The target was nitrogen regulation protein NR(II) from Enterobacterales, possibly a single domain of it.

Target sequence: MATGTQPDAGQILNSLINSILLVDDELAVHYANPAAQQLLAQSARKLFGTPLPELLSYFSLNIGLMRESLEAGQGFTDNEVTLVIDGRSHILSLTAQRLPDNFILLEMARWITSAA

Starting antibody Fv, numbered sequentially along each chain: VH: QVQLQQSGAELVRPGTSVKISCKASGYTFTEYDIGWVKQRPGHGLEWIGDILPFNGKTNYNEKFKGKATLTADTSSSTAYMQLSSLTSEDSAVYFCATSIMRDDYWGQGTTLTVSS VL: DIQMTQSSSSFSVSLGDRTTITCKASEDVRKHVAWFQQKPGNAPRLLISGFGYRATGVPSRFSGSGSGKDYTLSITSLQTEDVATYYCQQHDDYPYTFGGGTKLEIK

All structures and binding effects described here were computed, not measured.

The first variant made two changes to the starting design, which served as the initial template: heavy-chain R102->N and light-chain Y96->H. R102 had salt-bridged target D24 and hydrogen-bonded to target H30, while Y96 had engaged target S43 and R45. The predicted call was far worse binding. No reliable pose emerged, so the cost of shortening either side chain could not be traced.

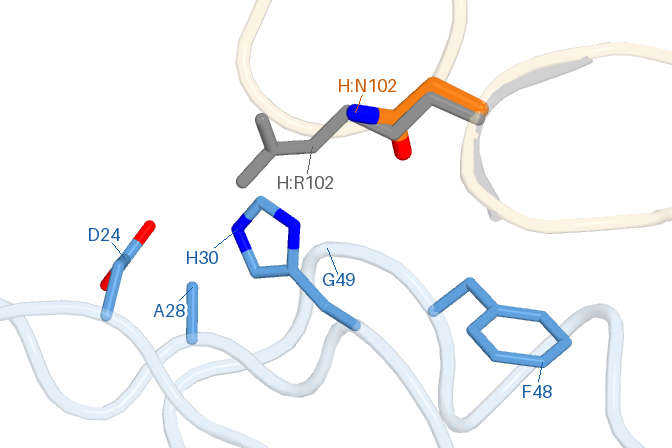
Heavy-chain R102->N is overlaid on the template's pose near target D24 and H30, with the old side chain gray, the new one orange and target residues blue. Each close-up shows one of several predicted models, with close polar atoms joined by dashes; some don't hold up in repeat predictions, and the text doesn't count them.

Variant 2 combined heavy-chain E31->D and L52->Q with light-chain Y53->R and Y94->L. E31 had rested against target N14 and Y31, whereas the other three had only grazed the target. These changes likely made binding neither tighter nor looser, and the template was kept. R53 formed salt bridges with target D24 and E26, but the shorter D31 retained only a backbone hydrogen bond to target Q37, so gains and losses may have cancelled.

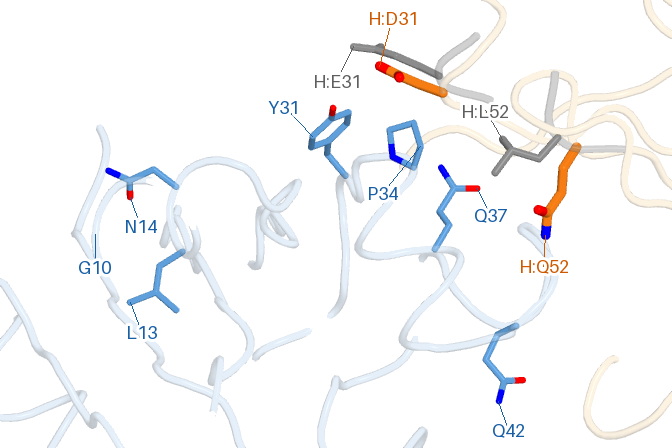
Heavy-chain E31->D and L52->Q are shown with target N14, Y31, Q37 and Q42.

Variant 3 paired heavy-chain S99->T with light-chain F51->W. S99 had hydrogen-bonded to target R45, and F51 had lain against target T50, P51 and E54. What the pair did to predicted binding was strengthen it, and this variant became the template. T99 kept the hydrogen bond and added packing against target A44 and R45. W51 covered target P51 and E54, and light-chain Y53 settled onto target G49. Either larger side chain may have improved the fit.

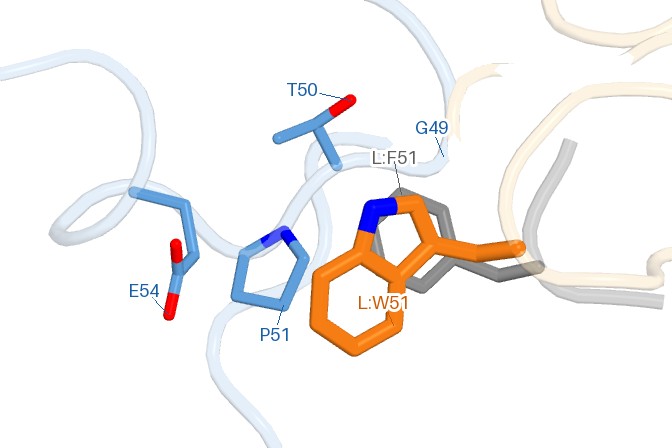
Light-chain F51->W is shown with target T50, P51 and E54.

Variant 4 carried heavy-chain Y32->F, F54->Y and T99->A with light-chain S49->Q. On the target, Y32 had touched F48, F54 had touched P34, and T99 had touched A44 and R45. The framework residue S49 had no lasting contact. Under these changes, modelled binding was better, and all four entered the template. The longer Q49 reached target F48 and hydrogen-bonded to target R45, perhaps replacing the bond that A99 could not make. Y54 added target Q38, and F32 shifted to target A44. No single change could be credited.

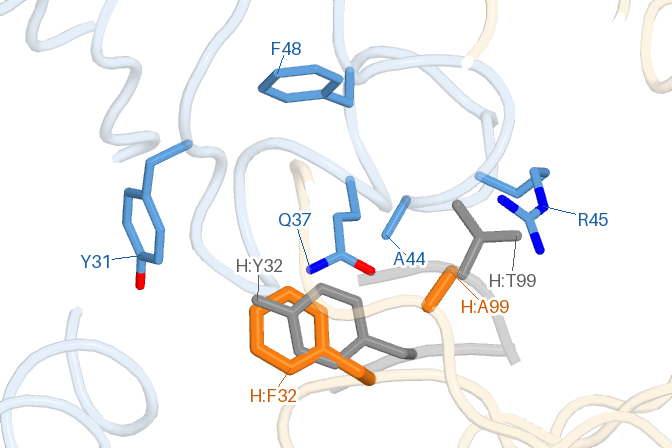
Heavy-chain Y32->F and T99->A are shown with target A44, R45 and F48.

Variant 5 introduced heavy-chain A99->D and light-chain H32->Y, W51->Y and H91->Y. A99 and H91 had contacted target R45, both histidines had contacted target K46, and W51 had covered target G49, T50, P51 and E54. The computed call was no real difference, so the template stood. The tyrosines kept most contacts, with Y51 now hydrogen-bonding to target E54. D99 formed a salt bridge to target R45 as heavy-chain D104 lost its own, suggesting that one acid merely stood in for another.

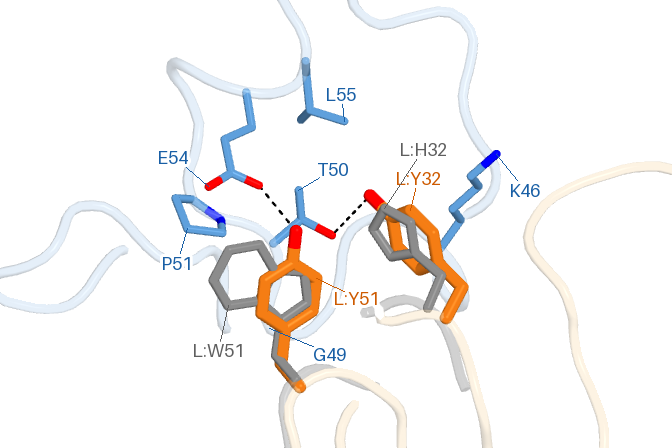
Light-chain W51->Y and H32->Y are shown with target K46, T50, P51 and E54.

Variant 6 combined heavy-chain E31->R and D104->R with light-chain Q49->N and Y94->I. E31 had packed against target N14, Y31 and P34, D104 and Q49 had held target R45, and Y94 had brushed target S43. The changes likely made a far looser binder and were dropped. The complex could not be modelled with confidence. Turning the acidic partner of target R45 into another arginine plausibly introduced repulsion, although that change was not isolated.

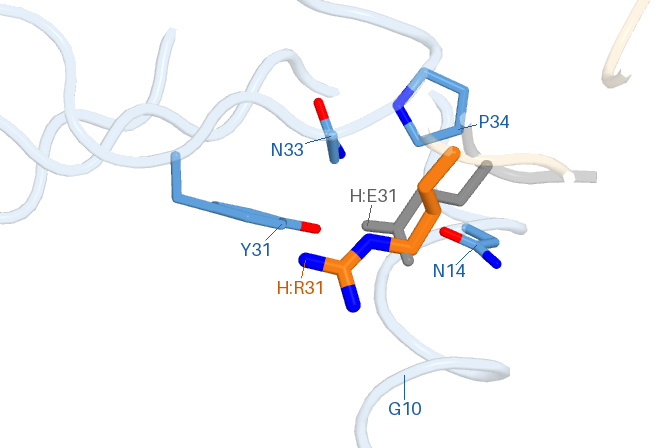
Heavy-chain E31->R is shown with target N14, Y31 and P34.

Variant 7 paired heavy-chain N55->D with light-chain W51->Y. N55 had skimmed target Q38, and W51 had covered the patch around target P51. Their predicted effect was to weaken binding greatly, and neither was kept. D55 remained marginal, while Y51 exchanged packing on target E54 for a hydrogen bond. Heavy-chain D104 lost its salt bridge to target R45, this time with no replacement acid, which may have mattered more than the modest local differences.

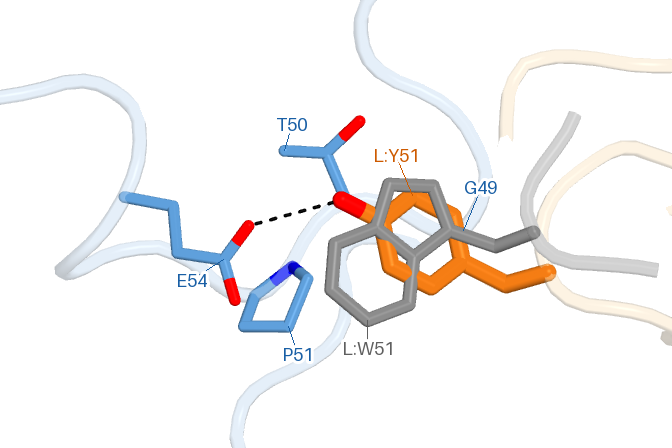
Light-chain W51->Y is shown with target G49, T50, P51 and E54.

Variant 8 altered only the heavy chain, with E31->V, L52->E, Y54->M and N55->F. E31 had hydrogen-bonded to target Y31, Y54 had leaned on target P34 and Q38, and the other two had lightly touched target Q37 and Q38. Under this set, expected binding was far worse, leaving the template unchanged. Without a dependable pose, loss of the polar group at position 31 or the ring at 54 remained only a possible cause.

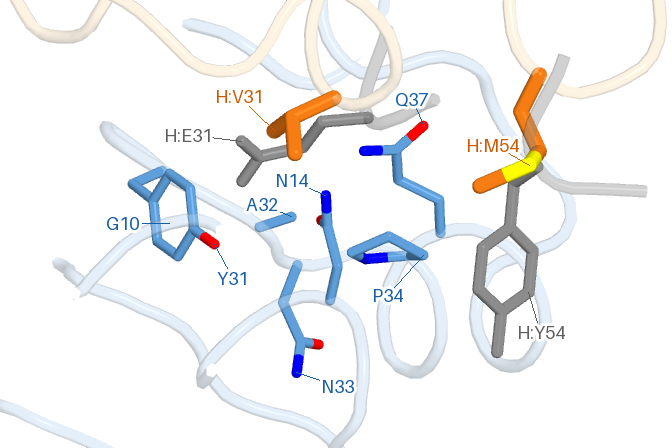
Heavy-chain E31->V and Y54->M are shown with target N14, Y31, P34 and Q37.

Variant 9 joined heavy-chain F32->L to light-chain R30->K, Y53->F and Q89->G. F32 had touched target A44, R30 had sat near the like-charged target K46, and Q89 had grazed target R45. Y53 had hydrogen-bonded to target D24 and packed against target F48 and G49. The predicted call was far worse, and the variant was discarded. F53, lacking the hydroxyl, kept only target G49, and L32 moved to target F48. K30 and G89 made no stable contact, and light-chain Q49 lost its bond to target R45. The missing hydrogen bonds may have contributed.

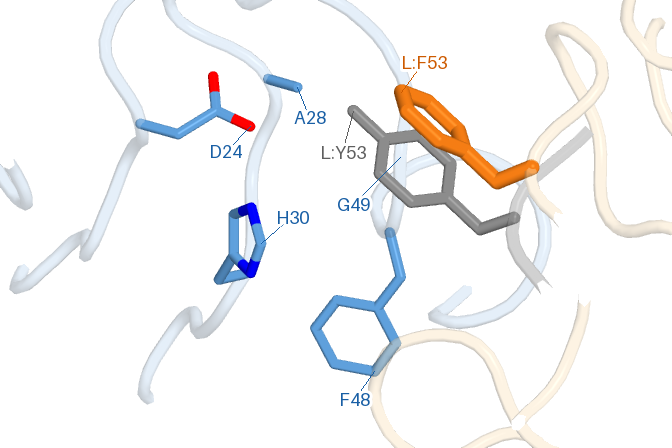
Light-chain Y53->F is shown with target D24, F48 and G49.

Variant 10 carried heavy-chain Y54->V and light-chain W51->Y, Y53->I and H91->R. On the target, Y54 had met P34 and Q38, W51 the P51 patch, Y53 mainly D24 and F48, and H91 both R45 and K46. The set likely made the antibody a far looser binder than the template, which was retained. The smaller V54 and I53 kept only target P34 and F48, respectively. R91 placed a probably unfavorable positive charge beside target R45, whose salt bridge switched from heavy-chain D104 to heavy-chain D33.

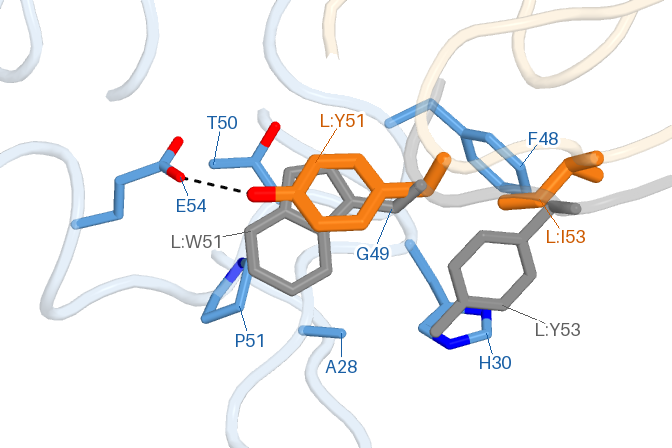
Light-chain W51->Y and Y53->I are shown with target F48, G49, P51 and E54.

Variant 11 paired heavy-chain E31->S with light-chain W51->Y. E31 had lain against target N14, Y31 and P34, and W51 against the target's P51 patch. What the pair did to computed binding was weaken it sharply, so it was set aside. S31 gave up that packing but hydrogen-bonded to target N14, and Y51 again bonded to target E54. Light-chain Q49 lost its bond to target R45, and light-chain H91 its packing on target K46. Reduced packing with nothing to replace it was a possible cause.

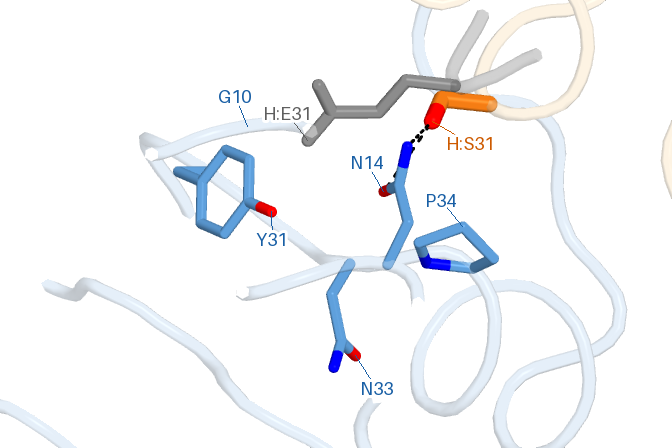
Heavy-chain E31->S is shown with target N14, Y31 and P34.

Variant 12 made the heavy-chain changes Y54->H and A99->Y. Y54 had contacted target P34 and Q38, and A99 had sat against target R45. Under these changes, predicted binding was far worse, and the template stayed. H54 kept only target P34. Y99 still touched target R45, but heavy-chain D104 lost its salt bridge there, suggesting that the bulky ring disturbed the arginine's surroundings.

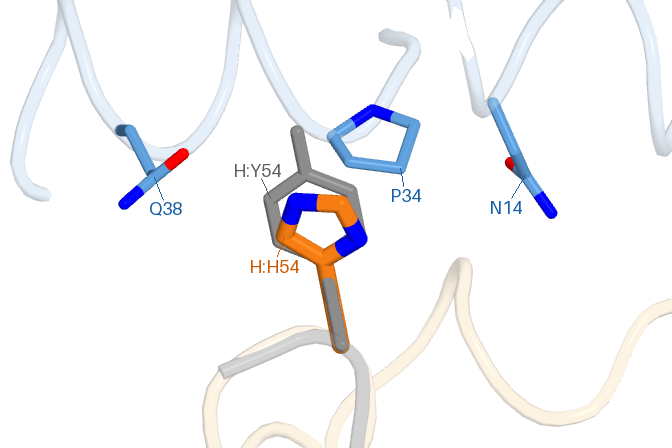
Heavy-chain Y54->H is shown with target N14, P34 and Q38.

Variant 13 combined heavy-chain L52->I with light-chain Y53->W. L52 had just reached target Q37, and Y53 had engaged target D24, F48 and G49. The modelled call was worse, and neither change was carried forward. I52 had no persistent contact. W53 added packing against target H30 but lost the hydrogen bond to target D24, while heavy-chain R102 and light-chain Q49 came away from target F48. The larger ring may have displaced its neighbors.

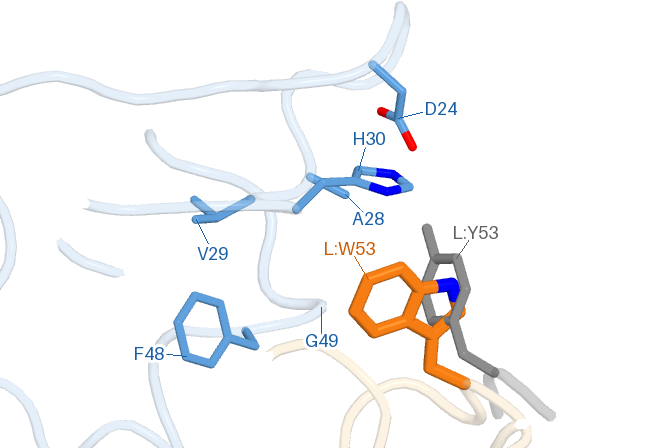
Light-chain Y53->W is shown with target D24, H30, F48 and G49.

Variant 14 made the heavy-chain changes E31->S and L52->F. E31 had packed against target N14, Y31 and P34, whereas L52 had only brushed target Q37. The pair likely made a tighter binder, which became the template. S31 hydrogen-bonded to target N14 and kept the backbone bond to target Q37. F52 lay against target P34 and Q37, and heavy-chain D33 engaged target S43 and A44. Since S31 had also appeared in the unfavorable variant 11, the new ring may have supplied packing that serine gave up, although neither change was tested alone.

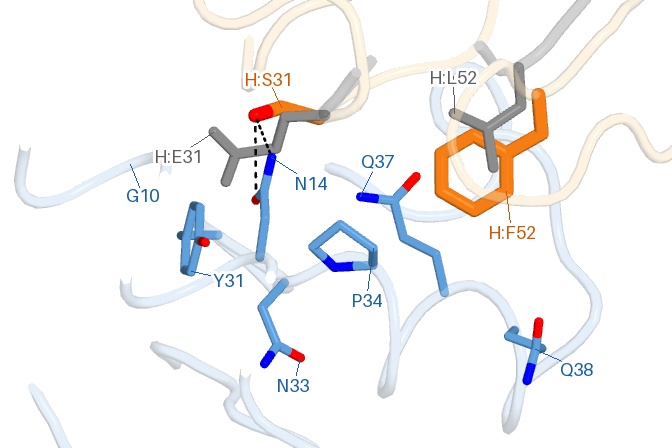
Heavy-chain E31->S and L52->F are shown with target N14, P34 and Q37.

Variant 15 introduced heavy-chain I100->P and D104->W with light-chain R30->Y and D92->Q. D104 and D92 had salt-bridged target R45 and K46, respectively. R30 had bonded to the backbone of target E54, and I100 had grazed target F48. The expected effect was to weaken binding greatly, and the changes were dropped. No trustworthy pose was obtained, but removing the acidic partners of two adjacent basic residues was a plausible cause.

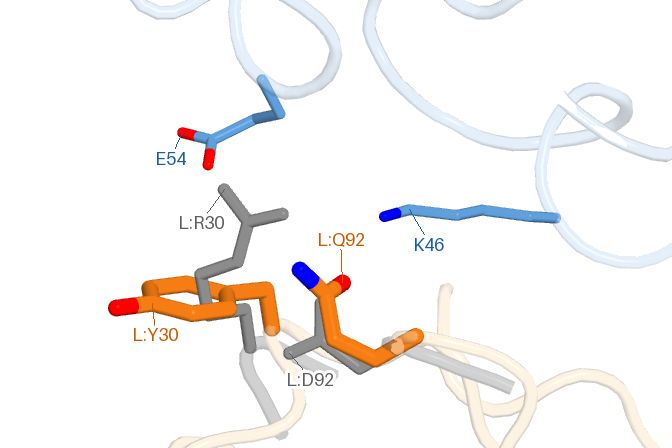
Light-chain D92->Q and R30->Y are overlaid on the template's pose near target K46 and E54.

Variant 16 paired heavy-chain F52->N with light-chain Y96->H. F52 had covered target P34 and Q37, while Y96 had hydrogen-bonded to target S43 and flanked target R45. Under this pair, computed binding was far worse, so the template was kept. Neither replacement held a steady contact, and heavy-chain D33 lost target S43 and A44. Both smaller, more polar side chains probably fell short of surfaces that the original rings had reached.

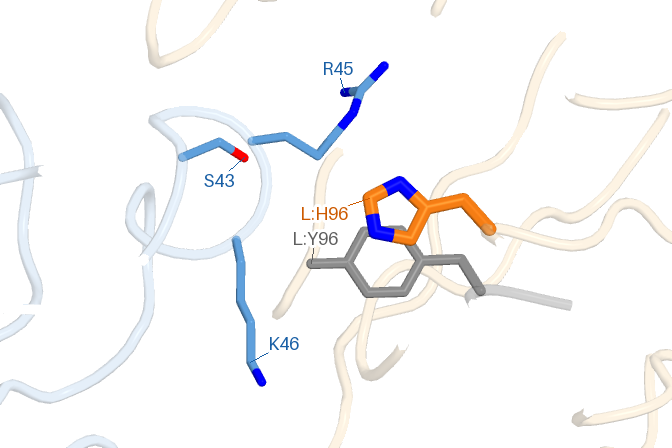
Light-chain Y96->H is shown with target S43, R45 and K46.

Variant 17 combined heavy-chain M101->G with light-chain W51->F. M101 had rested on target H30 and Y31, and W51 on target T50, P51 and E54. The predicted call was worse, and the template stood. G101, with no side chain, merely skimmed target F48, while F51 gained target G49 but no longer reached target E54. Less buried surface at either position could have explained the decline.

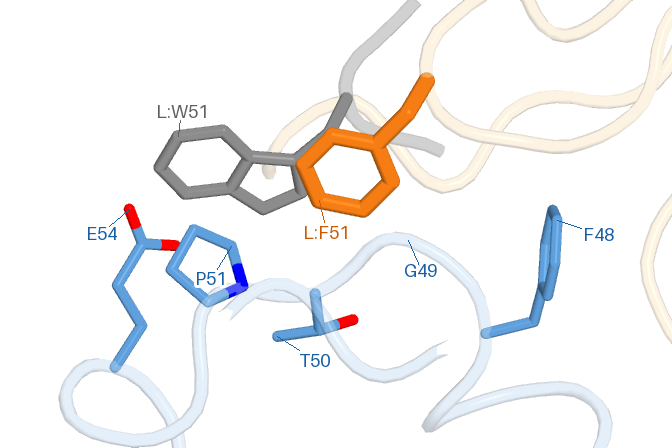
Light-chain W51->F is shown with target G49, T50, P51 and E54.

Variant 18 carried the heavy-chain reversions F52->L, Y54->F and A99->S with light-chain W51->Y. F52 and Y54 had shared target P34, A99 had touched target A44 and R45, and W51 had covered the target's P51 patch. The changes likely made a far looser binder and were not retained. The pose was too uncertain for contacts to explain the result.

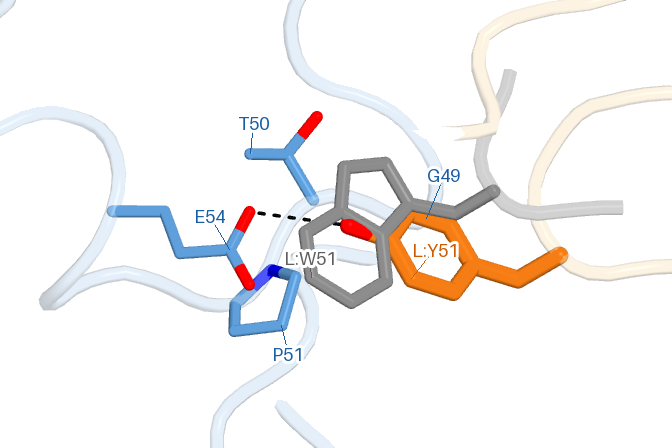
Light-chain W51->Y is shown with target T50, P51 and E54.

The best design overall was variant 14, which had a confidently modelled interface and was predicted to bind far better than the starting antibody. It had accumulated heavy-chain E31->S, Y32->F, L52->F, F54->Y and S99->A, together with light-chain S49->Q and F51->W.

Final sequence: VH: QVQLQQSGAELVRPGTSVKISCKASGYTFTSFDIGWVKQRPGHGLEWIGDIFPYNGKTNYNEKFKGKATLTADTSSSTAYMQLSSLTSEDSAVYFCATAIMRDDYWGQGTTLTVSS VL: DIQMTQSSSSFSVSLGDRTTITCKASEDVRKHVAWFQQKPGNAPRLLIQGWGYRATGVPSRFSGSGSGKDYTLSITSLQTEDVATYYCQQHDDYPYTFGGGTKLEIK

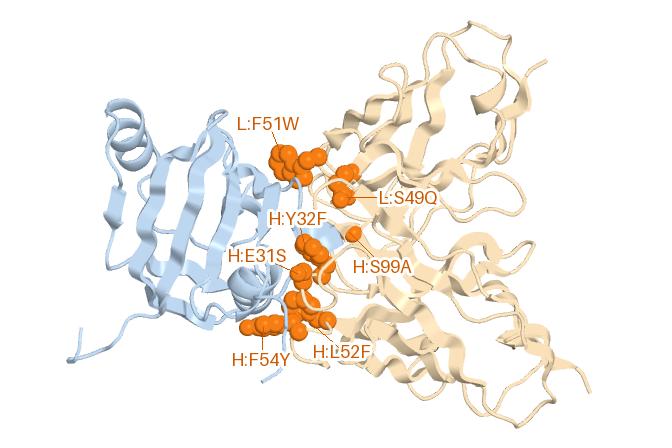
The whole final complex is shown with the target pale blue, the binder pale orange and side chains that differ from the start as orange spheres.

Taken together, the predictions favored a binder that met target R45 and K46 with acids and surrounded them with rings. Heavy-chain D104 and light-chain D92 supplied the salt bridges, light-chain H32, H91 and Y96 supplied the packing, and a small residue suited heavy-chain position 99. Aromatic side chains were also favored over two target prolines: tryptophan at light-chain position 51 for P51, and phenylalanine and tyrosine at heavy-chain positions 52 and 54 for P34. Heavy-chain F32 and M101 added nonpolar cover around target Y31, while the hydroxyl-bearing heavy-chain T30 and S31 hydrogen-bonded to target N14.

The predictions disfavored variants that placed positive charge near target R45, removed either salt-bridging acid, put a bulky ring at heavy-chain position 99, or shrank heavy-chain F52, Y54 or M101 or light-chain Y96. No variant replacing light-chain W51 or Y53 improved predicted binding, even when it gained a hydrogen bond or salt bridge. Because every variant carried several changes, these preferences remained inferences from combinations.